# Reshaping a minibinder against a flavin-dependent oxidoreductase

An arginine projects from one helix of this target, offering a positive charge at the end of a long, flexible side chain. The site around it also includes a lysine, an exposed isoleucine and a glycine-containing loop. The target is an LLM class flavin-dependent oxidoreductase from Eubacteriales, possibly a single domain of it.

Target sequence: MKRANARNYGHEVKGYIIANGITLTCMAAQLAEKYGWSRCMQNLSGKLRRGTFSYTEAVEIADILGYDIVWKKRKC

Starting binder, 70 residues: MEVVFRLEVNGNEIEVKTRSDNIQDLLRAFPQFVDLVDDARDDDDDDDDDIDVIIDKQFESFLRRIRASS

Structure prediction before any mutation:
């Protein structure tokens, strides 16, 4: 059921963009320049709202923000 | 300093108003506003792209205000 997963990781990524003081318009422009994304801000905002971005796209966003994505192995 | 973020979504008026001398309190108000707006809108709504533009412009205005006051 889609409702059970309404809190997707797009909300978390949008939170990191906001925390770094970057508009989605500026973010979309930088993604377009470095990684060939659409310059249309609505393309980015739609992906974040729906959570429809790939892992690769998440890494590209993180790179522009200056983050590394780290996998932590859980203990039992 | 007082900041107000306001938007009407699906007949619901969403408003976050914060008054503080601490810039970090003011910065935290915007994620709260975004969360409330996201909760009020429908993922299937045709207006969602327009709402995203409005939110982004409000954020830009807010950032300029904070930067001018620091």
């Amino acid at each position: 059921m889609k409702r059970a997963n309404a809190r997707n990781y797009g909300h978390e990524v949008k939170g990191y963009i906001i925390a770094n003081g970057i508009t989605l318009t500026c973010m979309a422009a930088q993604l377009a320049e470095k990684y060939g994304w659409s310059r249309c801000m609505q393309n980015l905002s739609g992906k974040l709202r729906r959570g429809t971005f790939s892992y690769t796209e998440a890494v590209e966003i993180a790179d522009i923000l200056g983050y590394d994505i780290v996998w932590k192995k859980r203990k039992c | 300093m007082e900041v107000v973020f306001r938007l009407e979504v699906n007949g619901n008026e969403i408003e976050v108003k914060t008054r503080s001398d601490n810039i970090q309190d003011l910065l935290r108000a915007f994620p709260q506003f975004v969360d409330l707006v996201d909760d009020a809108r429908d993922d299937d709504d045709d207006d969602d792209d327009d709402i995203d533009v409005i939110i982004d412009k409000q954020f830009e205005s807010f950032l300029r205000r904070i930067r001018a006051s620091s």

All structures and binding effects described here were inferred by computation, and none was observed in an experiment.

The binder met the site with two helices and the aspartate-rich loop between them. Its first helix lay against target H11, K14 and I18, while its second ran from the arginine, R49, to the target's G21–T23 loop. Each variant was made from the best design so far, called the parent, and compared with it.

## L63F/R67M

In the binder's second helix, L63 rested against target G21, and R67 hydrogen-bonded to that glycine's backbone. The L63F/R67M change was predicted to hurt binding severely. No reliable bound arrangement emerged. Phenylalanine may have crowded the loop, and methionine cannot replace arginine's hydrogen bond, but their effects could not be separated.

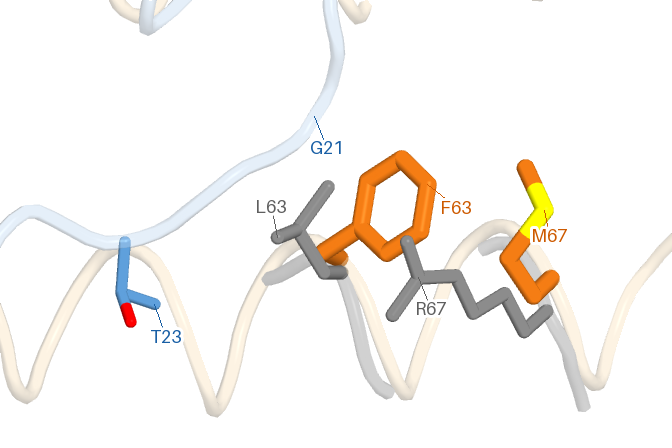
L63F/R67M laid onto the parent's pose near G21 and T23, with old side chains gray, new ones orange and target residues blue. The close-ups each come from a single predicted structure, whose polar contacts are dashed; the text follows the consensus of the predictions, so the two can differ.

## R41Q/D56P

Binder loop residue R41 touched target R49 and lay near the like charge of K14. Binder D56 nestled against target T23 and L24, hydrogen-bonding to the backbone of L24 and T25 and to the T25 side chain. Applied to the parent, R41Q/D56P strongly disfavored predicted binding, leaving the placement uncertain. Proline lacks those hydrogen-bonding groups and distorts helices, which may have outweighed any relief of repulsion.

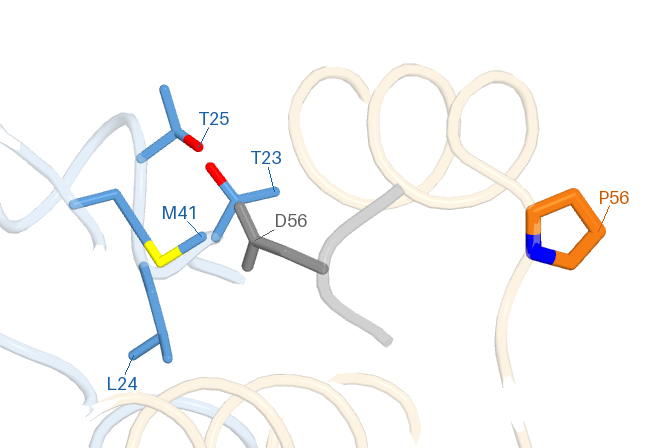
D56P laid onto the parent's pose beside target T23, L24, T25 and M41.

## D38H/E60R

Binder D38, in the first helix, formed a salt bridge with target K14, while E60, in the second, touched T23. The binder with D38H/E60R was expected to bind far less avidly than the parent. It found no dependable position. Together the changes removed negative charge and added positive charge, plausibly a poor match for this basic site.

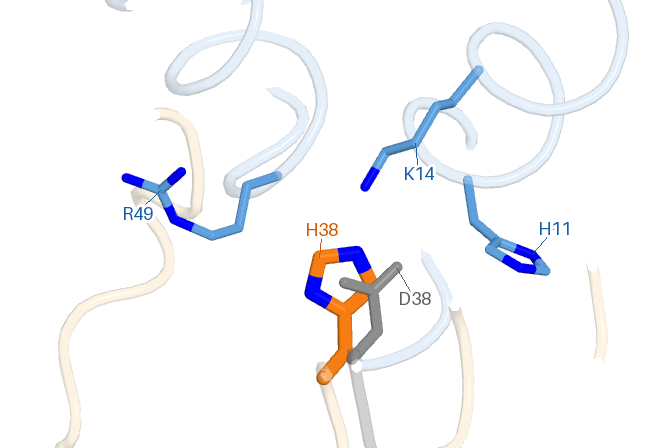
D38H laid onto the parent's pose near target H11, K14 and R49.

## V53I/L63D

V53, in the binder's second helix, fitted against target M41 and Q42, and L63 covered G21. Taken together, V53I and L63D appeared in the modelling to disfavor binding greatly. The complex was poorly defined. Isoleucine added little bulk, whereas aspartate replaced a nonpolar contact with a charge, making it the likelier, though unproven, cause.

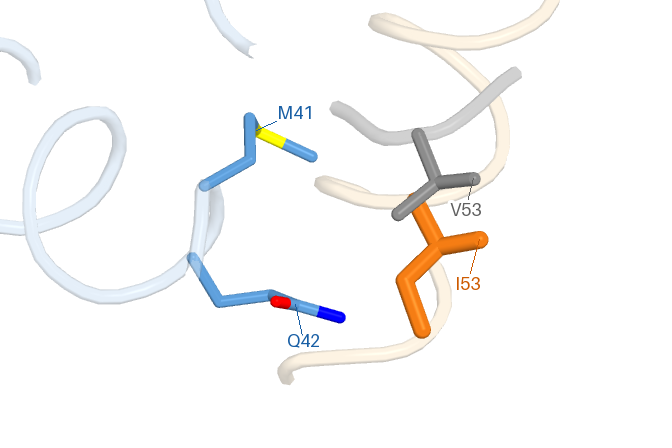
V53I beside target M41 and Q42.

## F30V

The ring of F30, in the binder's first helix, lay against target I18. The computed consequence of F30V was weakened binding. Valine still reached I18, and binder L27 and P31 gained contacts with target G21 and G15, respectively, but binder F59 lost touch with I22. The smaller side chain probably covered I18 less well and let the helices shift.

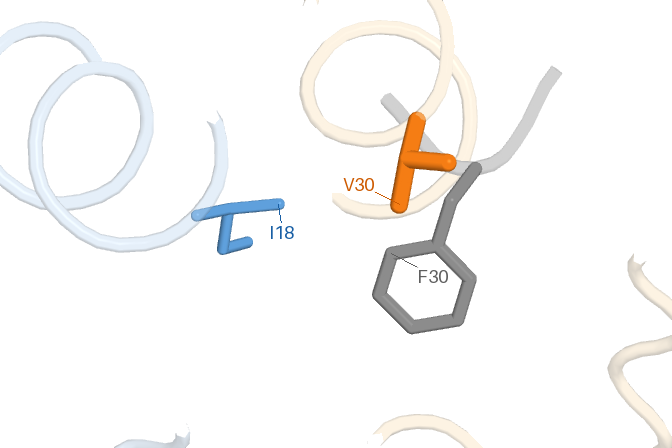
F30V beside target I18.

## L63K

Here the binder leucine facing target G21 was changed alone, to lysine. The modelled grip of the L63K variant loosened sharply, and no trustworthy complex formed. Because glycine has no side chain, a neighbor lies almost directly on its backbone. Compact, nonpolar leucine presumably suited that surface better than a flexible, charged residue.

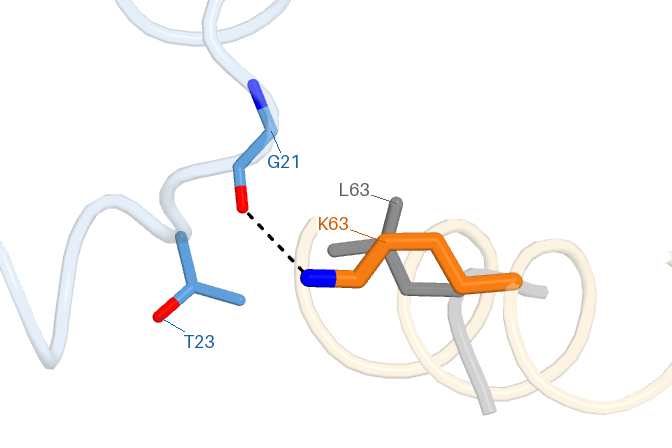
L63K near target G21 and T23.

## D42Y/D48G

Binder loop residue D42 had no lasting contact with the target, while D48, at the start of the second helix, formed a salt bridge with target R49. The D42Y/D48G change was predicted to help binding, and this variant became the parent. Y42 remained clear of the target, and G48 only grazed R49, so the contacts did not explain the gain. Thinning the crowded aspartates may have eased repulsion within the binder, but neither change could be credited separately.

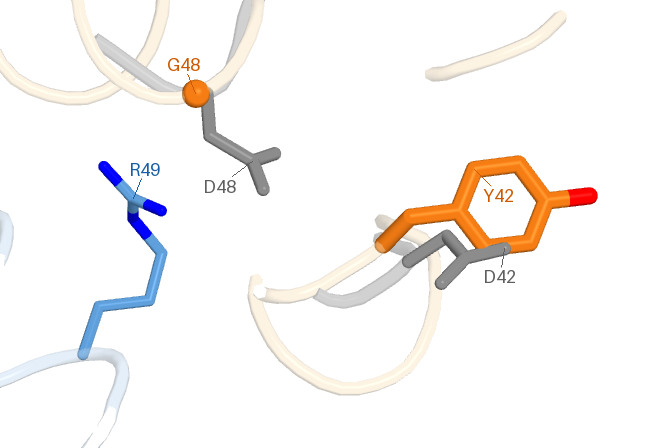
D42Y/D48G with target R49.

## F59H

F59, in the binder's second helix, spanned target I18, G21, I22 and T23. Applied to the parent, F59H favored computed binding and was carried forward. Histidine retained only I18 and T23. Binder V34 now reached I18, while D38 lost a hydrogen bond to target H11 and R41 lost contact with R49. A smaller, more polar ring may have suited this partly polar edge and let the first helix settle closer to I18.

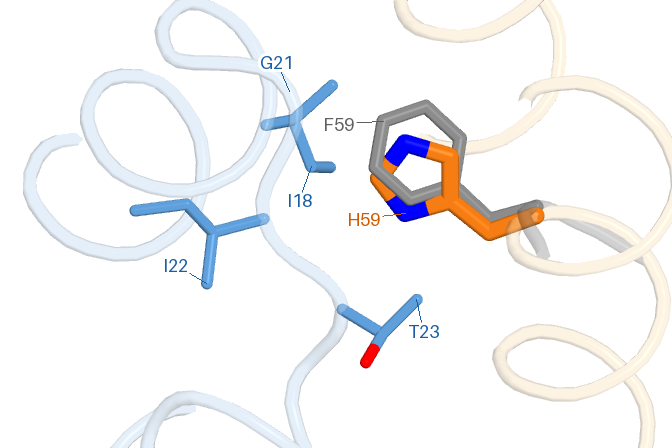
F59H among target I18, G21, I22 and T23.

## V34R/D43E

V34, in the binder's first helix, leaned on target I18, while loop residue D43 made no persistent contact. The binder with V34R/D43E was expected to bind much less avidly than the parent. Its placement became unreliable. D43E preserved charge, so suspicion fell mainly on the arginine, which brought a bulky cation to a hydrophobic contact near target K14.

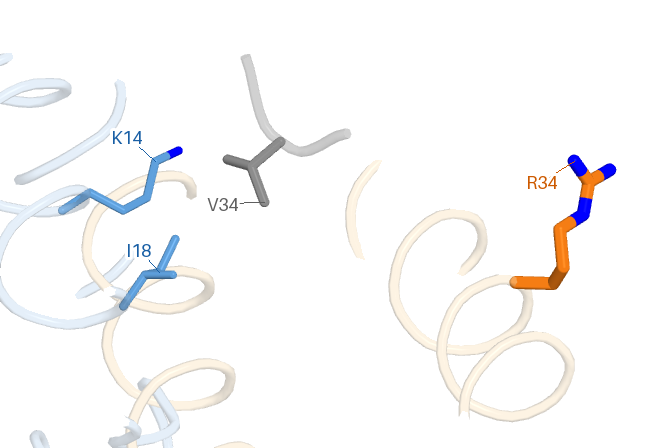
V34R laid onto the parent's pose near target K14 and I18.

## L63N

Binder L63, still against target G21, was replaced by asparagine, which is similar in size but polar. Taken on its own, L63N appeared strongly unfavorable for predicted binding. No convincing complex was obtained. Since neutral asparagine fared poorly, as lysine had, charge alone was an unlikely explanation. Leucine's nonpolar surface, and perhaps its preference for helices, seemed to matter.

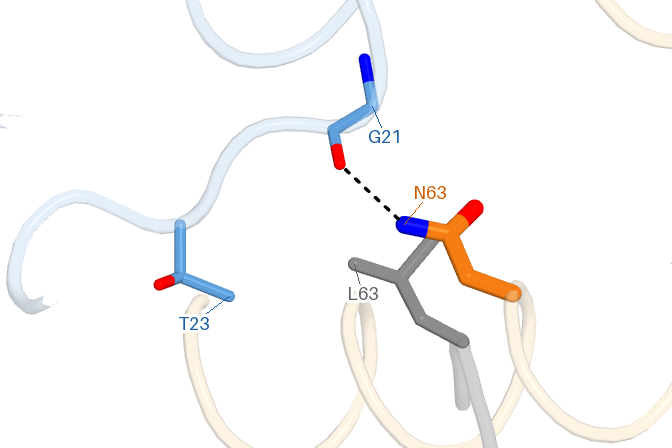
L63N near target G21 and T23.

## D46R

D46 lay in the binder's loop without regularly touching the target. The computed consequence of D46R was essentially preserved binding, and the parent was retained. The arginine also stayed unengaged, although a backbone hydrogen bond from binder G48 to target R49 disappeared. Charge reversal was probably tolerated because this side chain lay outside the interface.

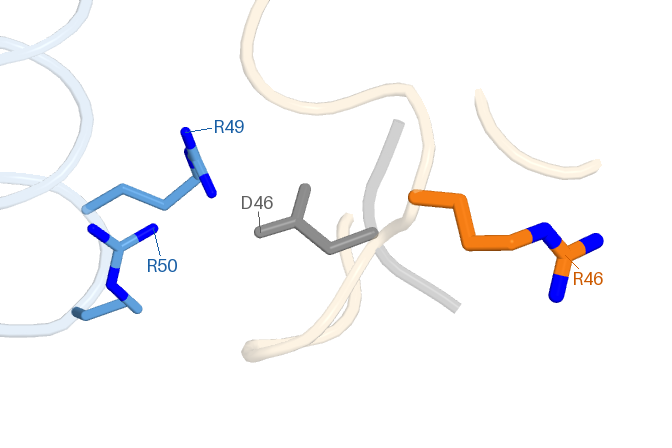
D46R with target R49 and R50.

## D52N

D52, in the binder's second helix, hydrogen-bonded to target S45 and formed a salt bridge with R49. The predicted grip of the D52N variant loosened drastically. No well-defined complex remained. Asparagine keeps nearly the same shape and can still form hydrogen bonds, so the negative charge was most likely what this position required.

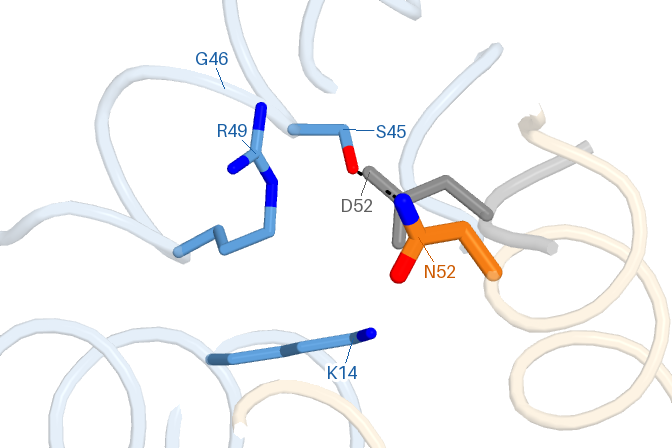
D52N near target K14, S45, G46 and R49.

## D49Q

One helical turn earlier, binder D49 touched target Q42 and also paired with target R49. The D49Q change was predicted to hurt binding. Glutamine kept the Q42 contact, but the salt bridge and binder G48's backbone hydrogen bond were lost. That hydrogen bond had vanished without evident cost in D46R, pointing to the salt bridge as the more important loss.

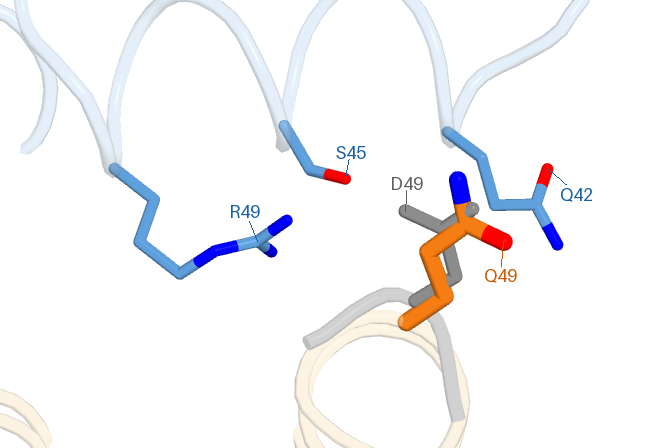
D49Q beside target Q42, S45 and R49.

## D56M

Binder D56, hydrogen-bonded to target L24 and T25, was changed alone to methionine. Applied to the parent, D56M heavily disfavored modelled binding. The binder had no clear docking position. Methionine is comfortable in helices, so the likely cause was loss of the carboxylate, which is well suited to accepting hydrogen bonds from exposed backbone amides at the start of a target helix.

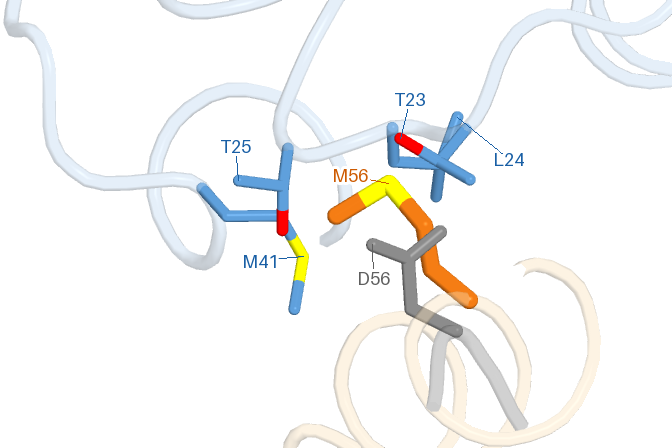
D56M laid onto the parent's pose beside target T23, L24, T25 and M41.

## D46E/D56G

This variant lengthened the binder's unengaged D46 and removed the D56 side chain facing target T23–T25. The binder with D46E/D56G was expected to bind far less avidly than the parent. Its position on the target was unresolved. Position 46 had tolerated arginine, which implicated D56G. Like proline and methionine, glycine could not supply aspartate's hydrogen bonds.

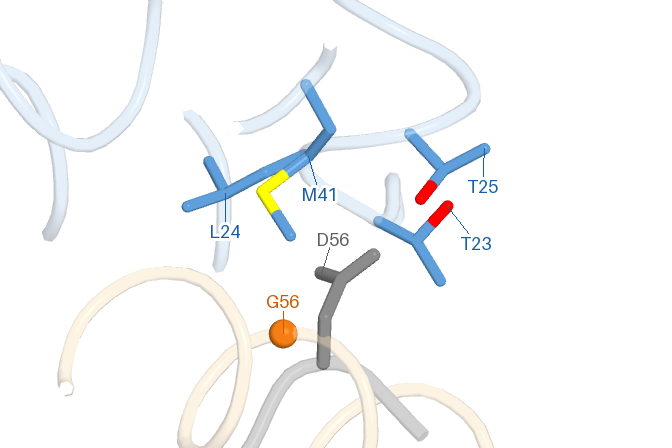
D56G laid onto the parent's pose beside target T23, L24, T25 and M41.

## D43I

D43, in the binder's loop, had no sustained contact with the target. Taken on its own, D43I appeared to favor binding in the prediction, and it was kept. Isoleucine only brushed target R3, N5 and R49, but neighboring binder Y42 now lay against target K2 and R3. The change may have repositioned the loop, letting the tyrosine ring meet those long side chains.

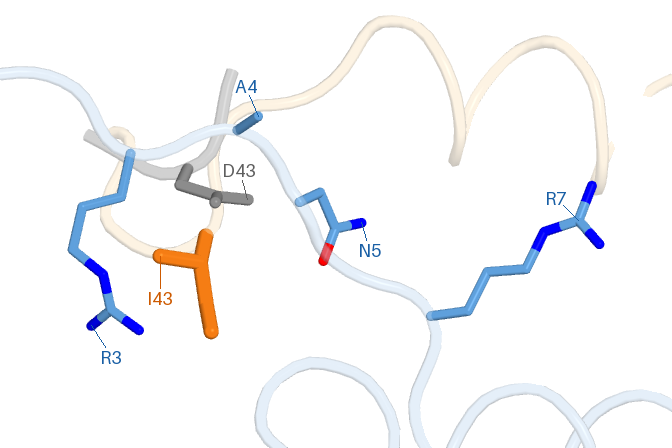
D43I near target R3, A4, N5 and R7.

## The resulting design

The best design carried D42Y/D43I/D48G/F59H. It was predicted to bind far better than the starting binder, with a confidently modelled interface.

Final binder: MEVVFRLEVNGNEIEVKTRSDNIQDLLRAFPQFVDLVDDARYIDDDDGDDIDVIIDKQHESFLRRIRASS

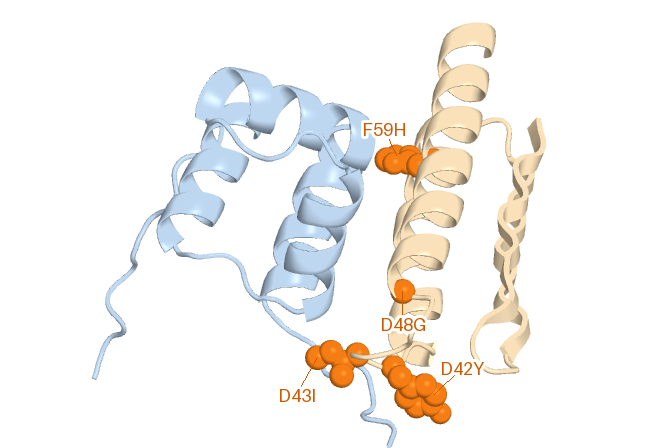
The final complex, with the target pale blue, the binder pale orange and side chains that differ from the start as orange spheres.

## What this target wants from a binder

The predictions favored precisely placed aspartates on the binder's second helix: D56 to hydrogen-bond with target L24 and T25, D52 to engage S45 and R49, and D49 to add a further salt bridge to R49. Binder D38, paired with target K14, and R67, bonded to the G21 backbone, also persisted, although neither was tested alone.

Nonpolar contacts complemented these charges. Binder F30, P31 and V34 covered target I18, V53 met M41 and Q42, and L63 lay over G21. Histidine was preferred to phenylalanine at binder position 59. The connecting loop and the start of the second helix could spare some acidity, with the predictions favoring Y42 and G48 together, along with I43.

The changes to avoid, by these predictions, were removing the carboxylate at binder position 49, 52 or 56, shrinking F30, making position 63 polar or charged, and probably adding positive charge near target K14.